Interviewer: The site on this DUF3421 domain containing protein from Asbolus verrucosus mixes aromatic rings, acids and bases along several strands and their loops. How does a nanobody suit a surface both greasy and charged?

The target is: MEVKVPGYGVSTINRLIKLLCTHEIARFSWMRTNAENFHADMINKHPVVGGYDHVENKGVMNIGRVMYQGILKIGNVAAYYSENVRLYFPHNDQEKNTRVYEVLIYDKSPLYLSKLV

The starting nanobody is: EVQLVESGGGLVQPGGSLRLSCAASGSKVDYYTNAWYRQAPGKGRELVAGIDFDGNIKYADSVKGRFTISRDNAKNTLYLQMNSLRPEDTAVYYCAFSDFSDFDADDFKYWGQGTLVTVSS

In silico complex, binder last:
């Protein structure tokens, strides 16, 4: 289960940037997961779509990060695999991958001024 | 937590063979990059053979054609078949597992305690 980021937060809404950036930043968070538990961990979660692999596996990729050799790396989570879902990231002009990483999650919950339902 | 226990080391004559085993527990062997490293007295650890989670294999030049790395996912065990052994193969052999797709020793988080292989006439 994946969720695409709403277009109005990413699109050409320049006049609303100050307000939307404050609220949209608060909706994103990083969630720890691993290759064997990715799909189970994503139940009722909305991982952000980072791209599609149309050439080899024709599927959705999510956004992930990992600390690799002291450097924070951002990369693609190969969510189109049914199991063993890994984060792929560049390092020194090579593509590497990891089984343990964080995935970027978007909170779709409505904003309320009072207690949540 | 992954725990690794090597076995199969011993004394063997030059030209002989040994099969090393690395029994893994706490997780599955094919979820990791797996490797055999060795360390001779007074020397640093060096990669002998590695196999990643996709099954891509790398050997040190000094062992190509003589050693074979493999794993048995049902037994959760990594193997090193060592043939045509030479005195310079004498070392403590370690199995190691990594979360990453690289064979850099610094990326390996889980290590066994090692098994001694002595090749002597």
């Amino acid at each position: 289960m994946e969720v695409k980021v709403p277009g109005y937060g990413v699109s050409t809404i320049n006049r609303l940037i100050k307000l939307l950036c404050t609220h949209e930043i608060a909706r994103f968070s990083w969630m720890r997961t691993n290759a064997e538990n990715f799909h189970a961990d994503m139940i009722n979660k909305h991982p952000v779509v980072g791209g599609y692999d149309h050439v080899e596996n024709k599927g959705v990729m999510n956004i992930g990060r990992v600390m690799y050799q002291g450097i924070l790396k951002i990369g693609n989570v190969a969510a189109y695999y049914s199991e063993n879902v890994r984060l792929y990231f560049p390092h020194n002009d090579q593509e590497k991958n990891t089984r343990v990483y964080e995935v970027l999650i978007y909170d779709k919950s409505p904003l309320y001024l009072s207690k949540l339902v | 937590e992954v725990q690794l226990v090597e076995s199969g080391g011993g004394l063997v004559q030059p030209g002989g063979s040994l099969r090393l085993s690395c029994a893994a527990s706490g997780s599955k062997v094919d979820y990791y990059t797996n490797a055999w490293y060795r360390q001779a007295p007074g020397k640093g650890r060096e990669l002998v053979a590695g196999i990643d989670f996709d099954g891509n294999i790398k050997y040190a030049d000094s062992v190509k054609g003589r050693f074979t790395i493999s794993r048995d996912n049902a037994k959760n065990t990594l193997y090193l078949q060592m043939n045509s052994l030479r005195p310079e193969d004498t070392a403590v052999y370690y199995c190691a597992f990594s979360d990453f797709s690289d064979f850099d020793a610094d990326d390996f988080k889980y290590w066994g305690q090692g098994t001694l292989v002595t090749v002597s006439s």

Designer: It begins with its CDR3 loop against a target strand, pairing backbone to backbone, while CDR1 and CDR2 reach neighbouring residues. Every structure and binding outcome here comes from prediction, with nothing measured. Numbering runs sequentially along each chain, without an antibody scheme. Changes are always in the binder, and the baseline is the best design so far.

Interviewer: Would D30K/F100D be a gain or a loss for binding?

Designer: Neither, by prediction. In CDR3, F100 lies against the target's V66, Y68, F89 and T98. Aspartate keeps only the Y68 packing and hydrogen-bonds to T98. In CDR1, the new lysine forms a salt bridge with target E83, which may offset the lost ring. The baseline stays.

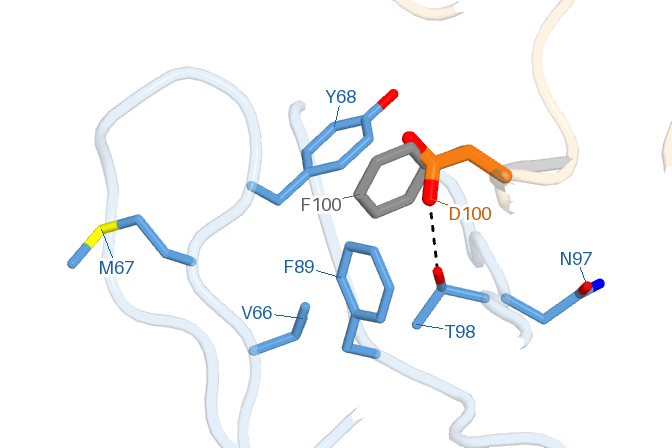
F100D beside target V66, Y68, F89 and T98, with the old side chain gray, the new one orange and target residues blue. The close-ups each come from a single predicted structure, whose polar contacts are dashed; the discussion ignores those that don't recur across predictions.

Interviewer: Rank D30K/S101N/A105E against the baseline: which binds more strongly?

Designer: The mutant is predicted to, and becomes the baseline. K30 again reaches target E83. N101 keeps serine's hydrogen bonds to the backbone of target N97 and adds packing against target K96. E105 makes no lasting contact. The three arrive together, so none takes sole credit.

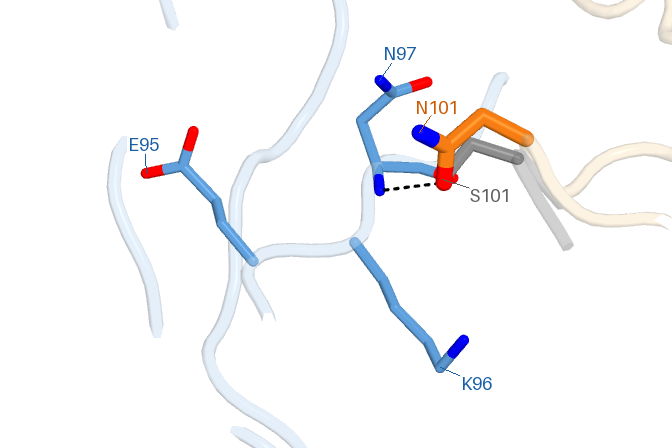
S101N beside target E95, K96 and N97.

Interviewer: Does Y31F/Y32M/F100I give the target a stronger partner?

Designer: No, an equivalent one in the prediction. F31 keeps the backbone hydrogen bond to target R86. M32 rests against target R99 without tyrosine's hydrogen bond, and I100 covers only target Y68 and T98. These smaller contacts seem sufficient, but nothing is carried forward.

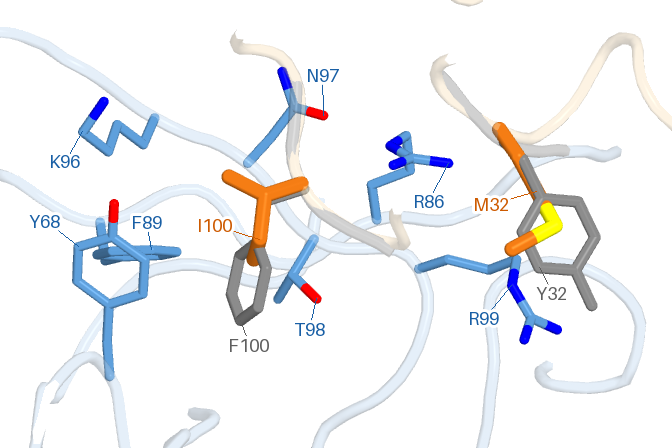
F100I and Y32M near target Y68, F89, T98 and R99.

Interviewer: With D99Y/F100M, does the binder become less sticky?

Designer: Yes, far less in the model, and its pose shifts. The binder's D99 had both a salt bridge and backbone pairing with the target's R99. Tyrosine loses these and leans on target V100. Methionine still covers much of the aromatic patch, so I suspect the aspartate's loss matters more.

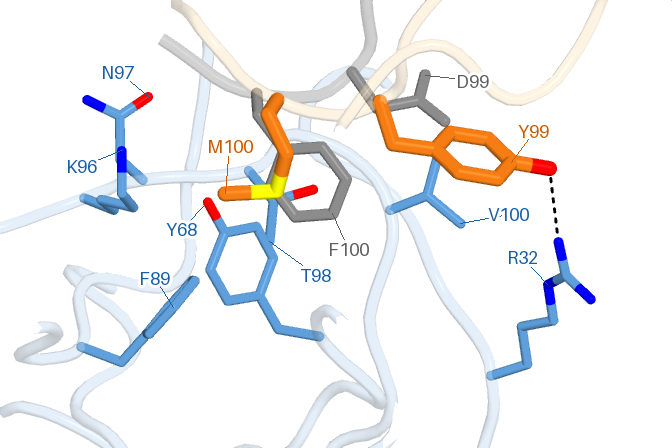
F100M and D99Y near target Y68, F89, T98 and V100.

Interviewer: Does binding survive K30S/N101S intact?

Designer: Yes, predicted binding holds level, and the baseline stays. The bridge to target E83 and the packing on target K96 go, while serine still bonds to the backbone of target N97. Apparently neither lost contact is essential, which leaves the earlier gain unexplained.

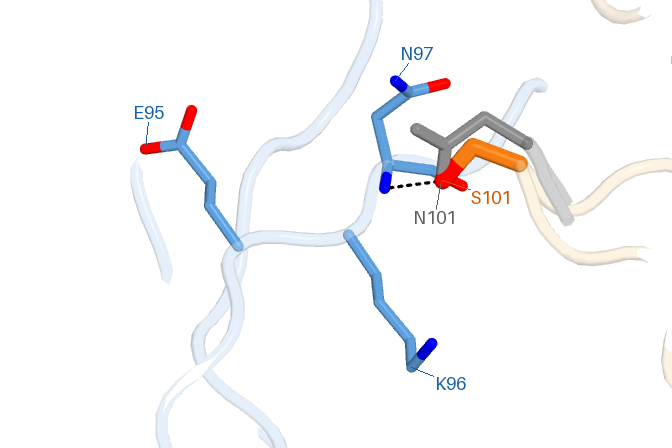
N101S beside target E95, K96 and N97.

Interviewer: Is Y32D/F53Y/D104G a gain or a loss?

Designer: A large predicted loss. D32 trades tyrosine's packing and hydrogen bond with target R99 for a salt bridge. Y53, in CDR2, adds a hydrogen bond to target Y88, while G104 drops the one to target Q69. The binder's K109 also ends up near the target's R32, where like charges may repel.

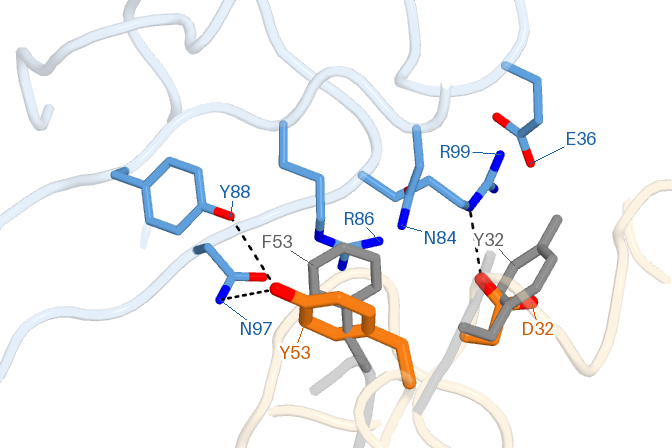
F53Y and Y32D near target R86, Y88, N97 and R99.

Interviewer: Which binds more strongly, Y32D/D104Y or the baseline?

Designer: The baseline, by a wide computed margin. D32 again bridges to target R99, and Y104 only grazes the target, losing the bond to its Q69. Both mutants with D32 also replace D104, so I cannot separate the two. A new salt bridge evidently guarantees nothing.

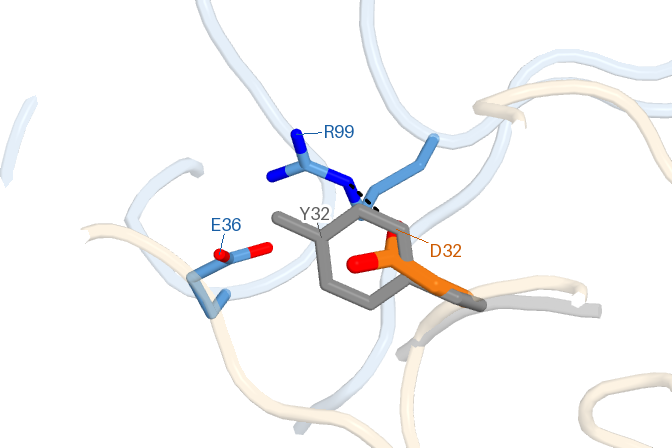
Y32D beside target E36 and R99.

Interviewer: Would Y31G/Y32G make a stronger partner?

Designer: No, an equivalent one is predicted, so the baseline stands. The rings' packing on target E36, N84 and R99 disappears. However, G31 bonds to target R99 through the backbone, the binder's F53 settles against target T98 and R99, and its D54 bridges to target R86. CDR2 may be compensating.

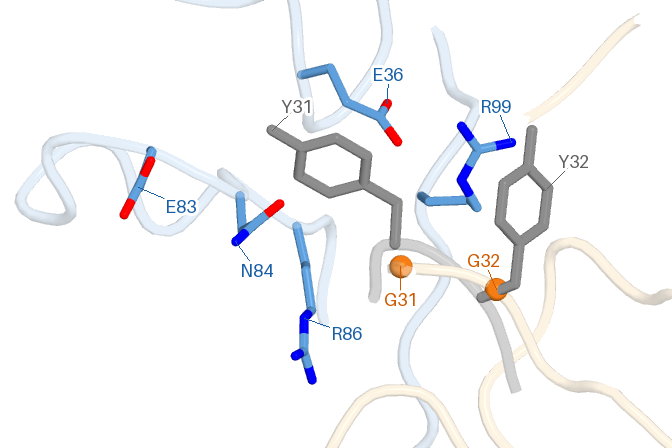
Y31G and Y32G near target E36, N84, R86 and R99.

Interviewer: Is the binder less sticky with S27H/Y31R/D102I?

Designer: Yes, much less, the prediction says. H27 loses serine's hydrogen bond to target E36. R31 moves its backbone bond from target R86 to R99, bringing positive charge near both arginines. I102 replaces a hydrogen bond to target Y68 and a bridge to target K96 with greasy contact. Any of these could contribute.

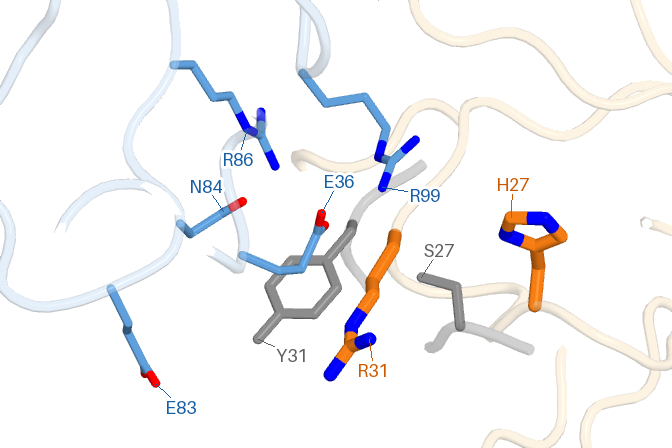
Y31R and S27H near target E36, N84, R86 and R99.

Interviewer: Does binding come through D99V/Y110F intact?

Designer: No, it is predicted to weaken. Valine preserves the backbone pairing with target R99 but cannot form the salt bridge, and the binder's N101 loosens its hold on target K96 and N97. Y110 was hardly in contact, so the missing acid is the likelier cause.

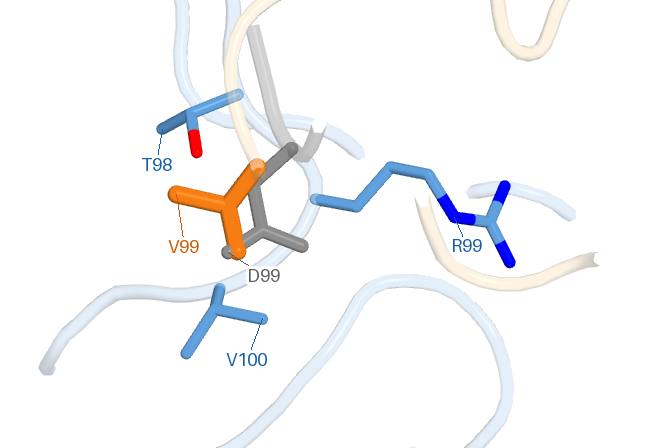
D99V beside target T98, R99 and V100.

Interviewer: Gain or loss for F100S/D107E?

Designer: A loss, as modelled. Serine only brushes the patch that phenylalanine covered. E107 still lies against target Y68 but loses aspartate's hydrogen bonds to target Y68 and Q69. The charge is unchanged, so the extra carbon may misplace the carboxylate, though serine could share the blame.

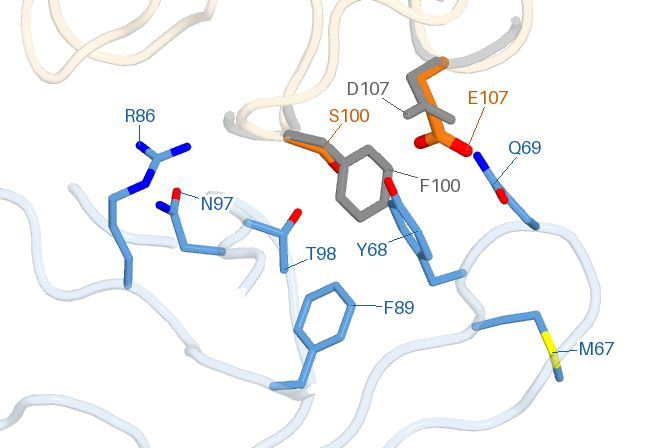
F100S and D107E near target Y68, Q69, F89 and T98.

Interviewer: How does Y31W/D99S/N101S rank against the baseline?

Designer: The baseline is expected to bind more strongly. W31 lies against target E36 and R99, and S101 was tolerated earlier. The binder's S99 keeps the backbone pairing with target R99 but loses the salt bridge, which again suggests that the charge matters.

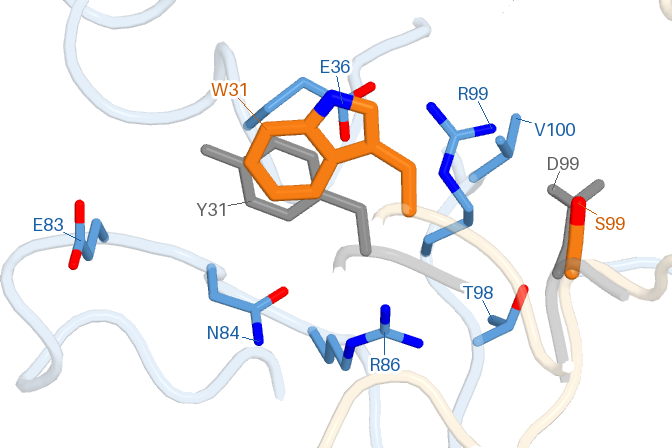
D99S and Y31W near target E36, R86, T98 and R99.

Interviewer: Does the target get a stronger partner from Y31H/D54Y?

Designer: No, the two look equivalent in the model. Histidine retains the packing on target E36 and the backbone bond to target R86. Y54 gains a hydrogen bond to target N97 without evident benefit, and neither change is kept.

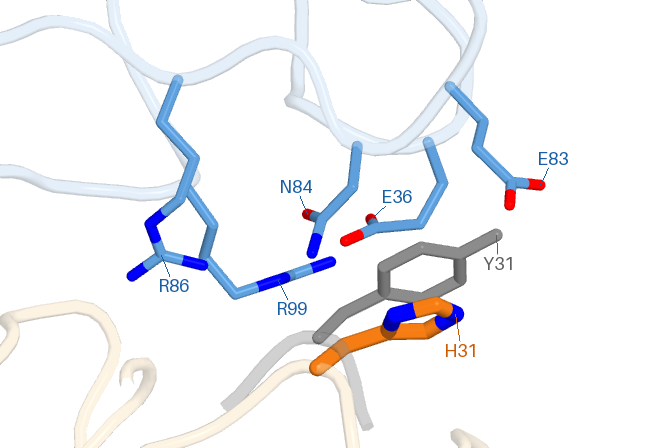
Y31H near target E36, N84, R86 and R99.

Interviewer: Does V29I/T33D make the binder less sticky?

Designer: No, it is predicted to become stickier, and this is the new baseline. Neither CDR1 position holds the target, before or after. Elsewhere, the binder's D99 and N101 gain backbone bonds to target T98 and K96 respectively, and its D107 bridges to that lysine, while bonds to target Q69 lapse. The effect may be indirect, through how the loops sit.

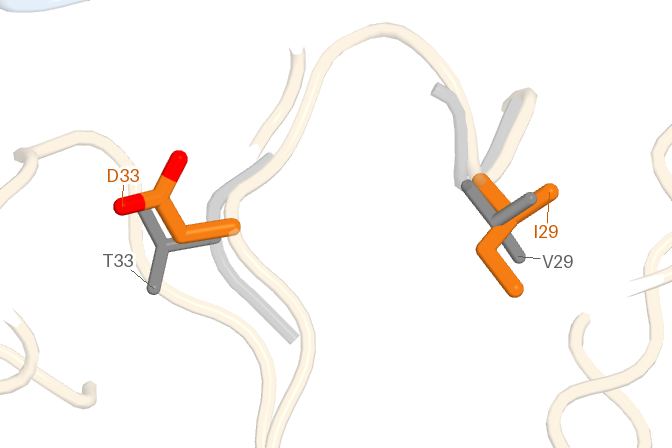
T33D and V29I, with no target residue close enough to be drawn.

Interviewer: Does binding survive S27I/Y31P/F100L?

Designer: No, predicted binding falls sharply. I27 gives up a faint contact, P31 still bonds to target R86, and L100 keeps most of the patch but misses target V66. The newly gained backbone bonds to target T98 and K96 disappear. Proline may distort CDR1, but the contacts don't single out a cause.

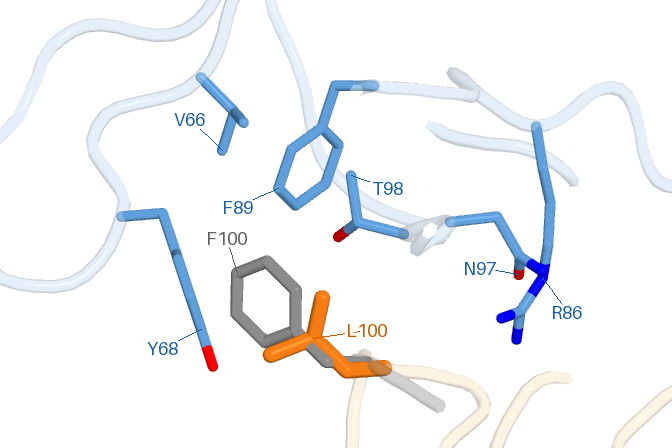
F100L near target V66, Y68, F89 and T98.

Interviewer: Would S98N/D102G be a gain or a loss?

Designer: A predicted gain, and both changes join the baseline. Binder position 98 makes no steady contact either way, and G102 actually gives up the bridge to target K96. The binder's K28 gains one to target E36. Glycine might let CDR3 bend more comfortably, but the contacts alone don't explain the result.

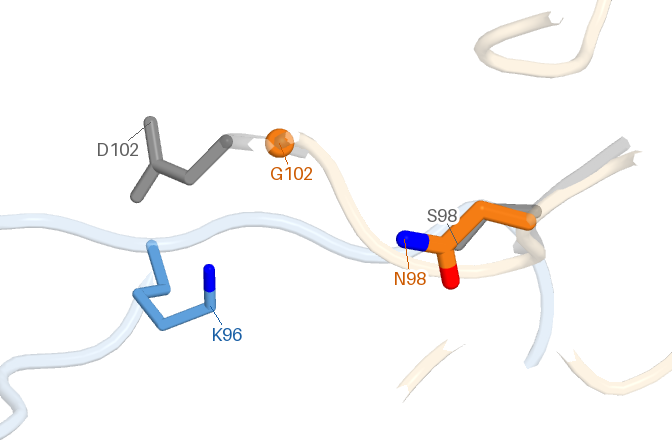
D102G and S98N with target K96.

Interviewer: Between N101Y/D107G and the baseline, which binds more strongly?

Designer: The baseline, by far, in the prediction. Y101 keeps the backbone pairing with target N97 but loses asparagine's other hydrogen bonding and its contact with target K96. G107 abandons target Y68 and Q69 altogether. Weakening both parts of CDR3 at once probably explains the drop.

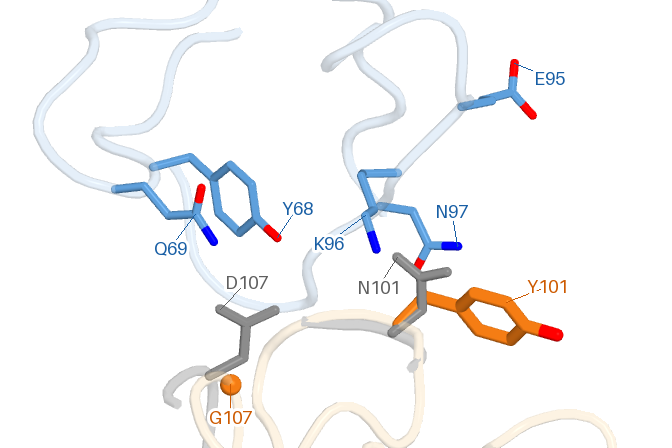
N101Y and D107G near target Y68, Q69, K96 and N97.

Interviewer: Does Y31R/Y32G/D99V offer a stronger partner?

Designer: No, a much weaker one is predicted. R31 bridges to target E36, but G32 scarcely reaches target R99, and valine removes the bridge that the binder's D99 made to it. The binder's D33 takes up that arginine and its K30 lets go of target E83. A substitute acid apparently cannot rescue this combination.

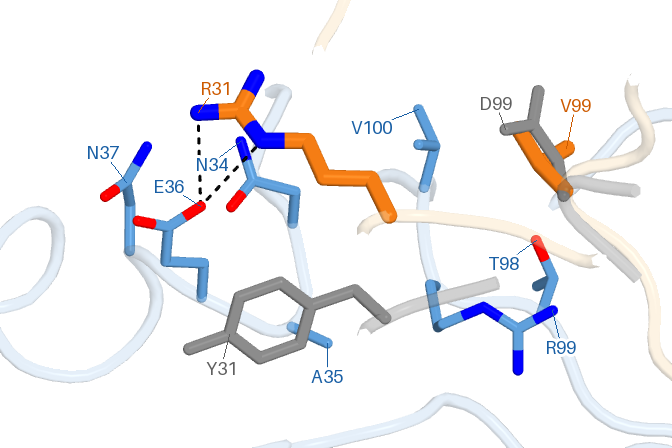
D99V and Y31R near target E36, T98, R99 and V100.

Interviewer: Which design is best overall, then?

Designer: The one carrying V29I/D30K/T33D/S98N/S101N/D102G/A105E. It is predicted to bind far better than the start, with a confidently modelled interface.

Its sequence is: EVQLVESGGGLVQPGGSLRLSCAASGSKIKYYDNAWYRQAPGKGRELVAGIDFDGNIKYADSVKGRFTISRDNAKNTLYLQMNSLRPEDTAVYYCAFNDFNGFDEDDFKYWGQGTLVTVSS

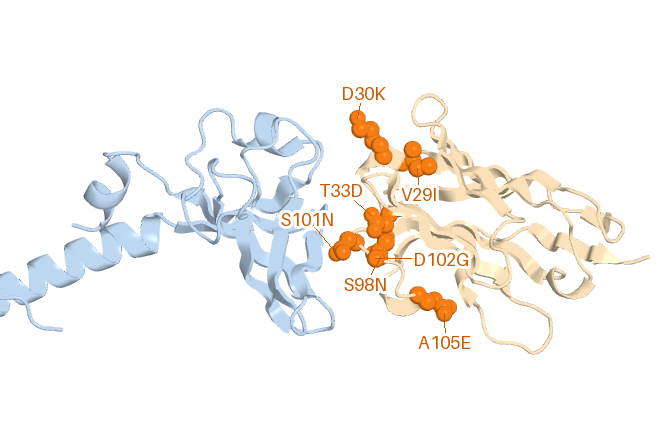
The whole final complex, with the target pale blue, the binder pale orange and side chains that differ from the start as orange spheres.

Interviewer: What does this target want from a binder?

Designer: The predictions favor a CDR3 paired along the target strand from K96 to R99. They favor aspartate at binder position 99, facing the target's arginine, since every mutant replacing it fares worse, though always alongside other changes. At binder position 101 they favor a small polar side chain, asparagine or serine, and at 107 an aspartate bonding to target Y68 and Q69. The binder's F100 covers the patch of target V66, Y68, F89 and T98, although isoleucine and aspartate are tolerated there in some combinations.

Around that core, the binder's K28 and K30 meet target E36 and E83, and its F53 rests on target R86. Its tyrosines at 31 and 32 add packing but appear replaceable. Positions without direct contact deserve attention too, since V29I/T33D improves predicted binding.

The predictions argue against removing the binder's D99 or D107. More tentatively, they disfavor arginine or proline at binder position 31, aspartate at 32 together with the loss of D104, and bulky side chains at 101 or 102.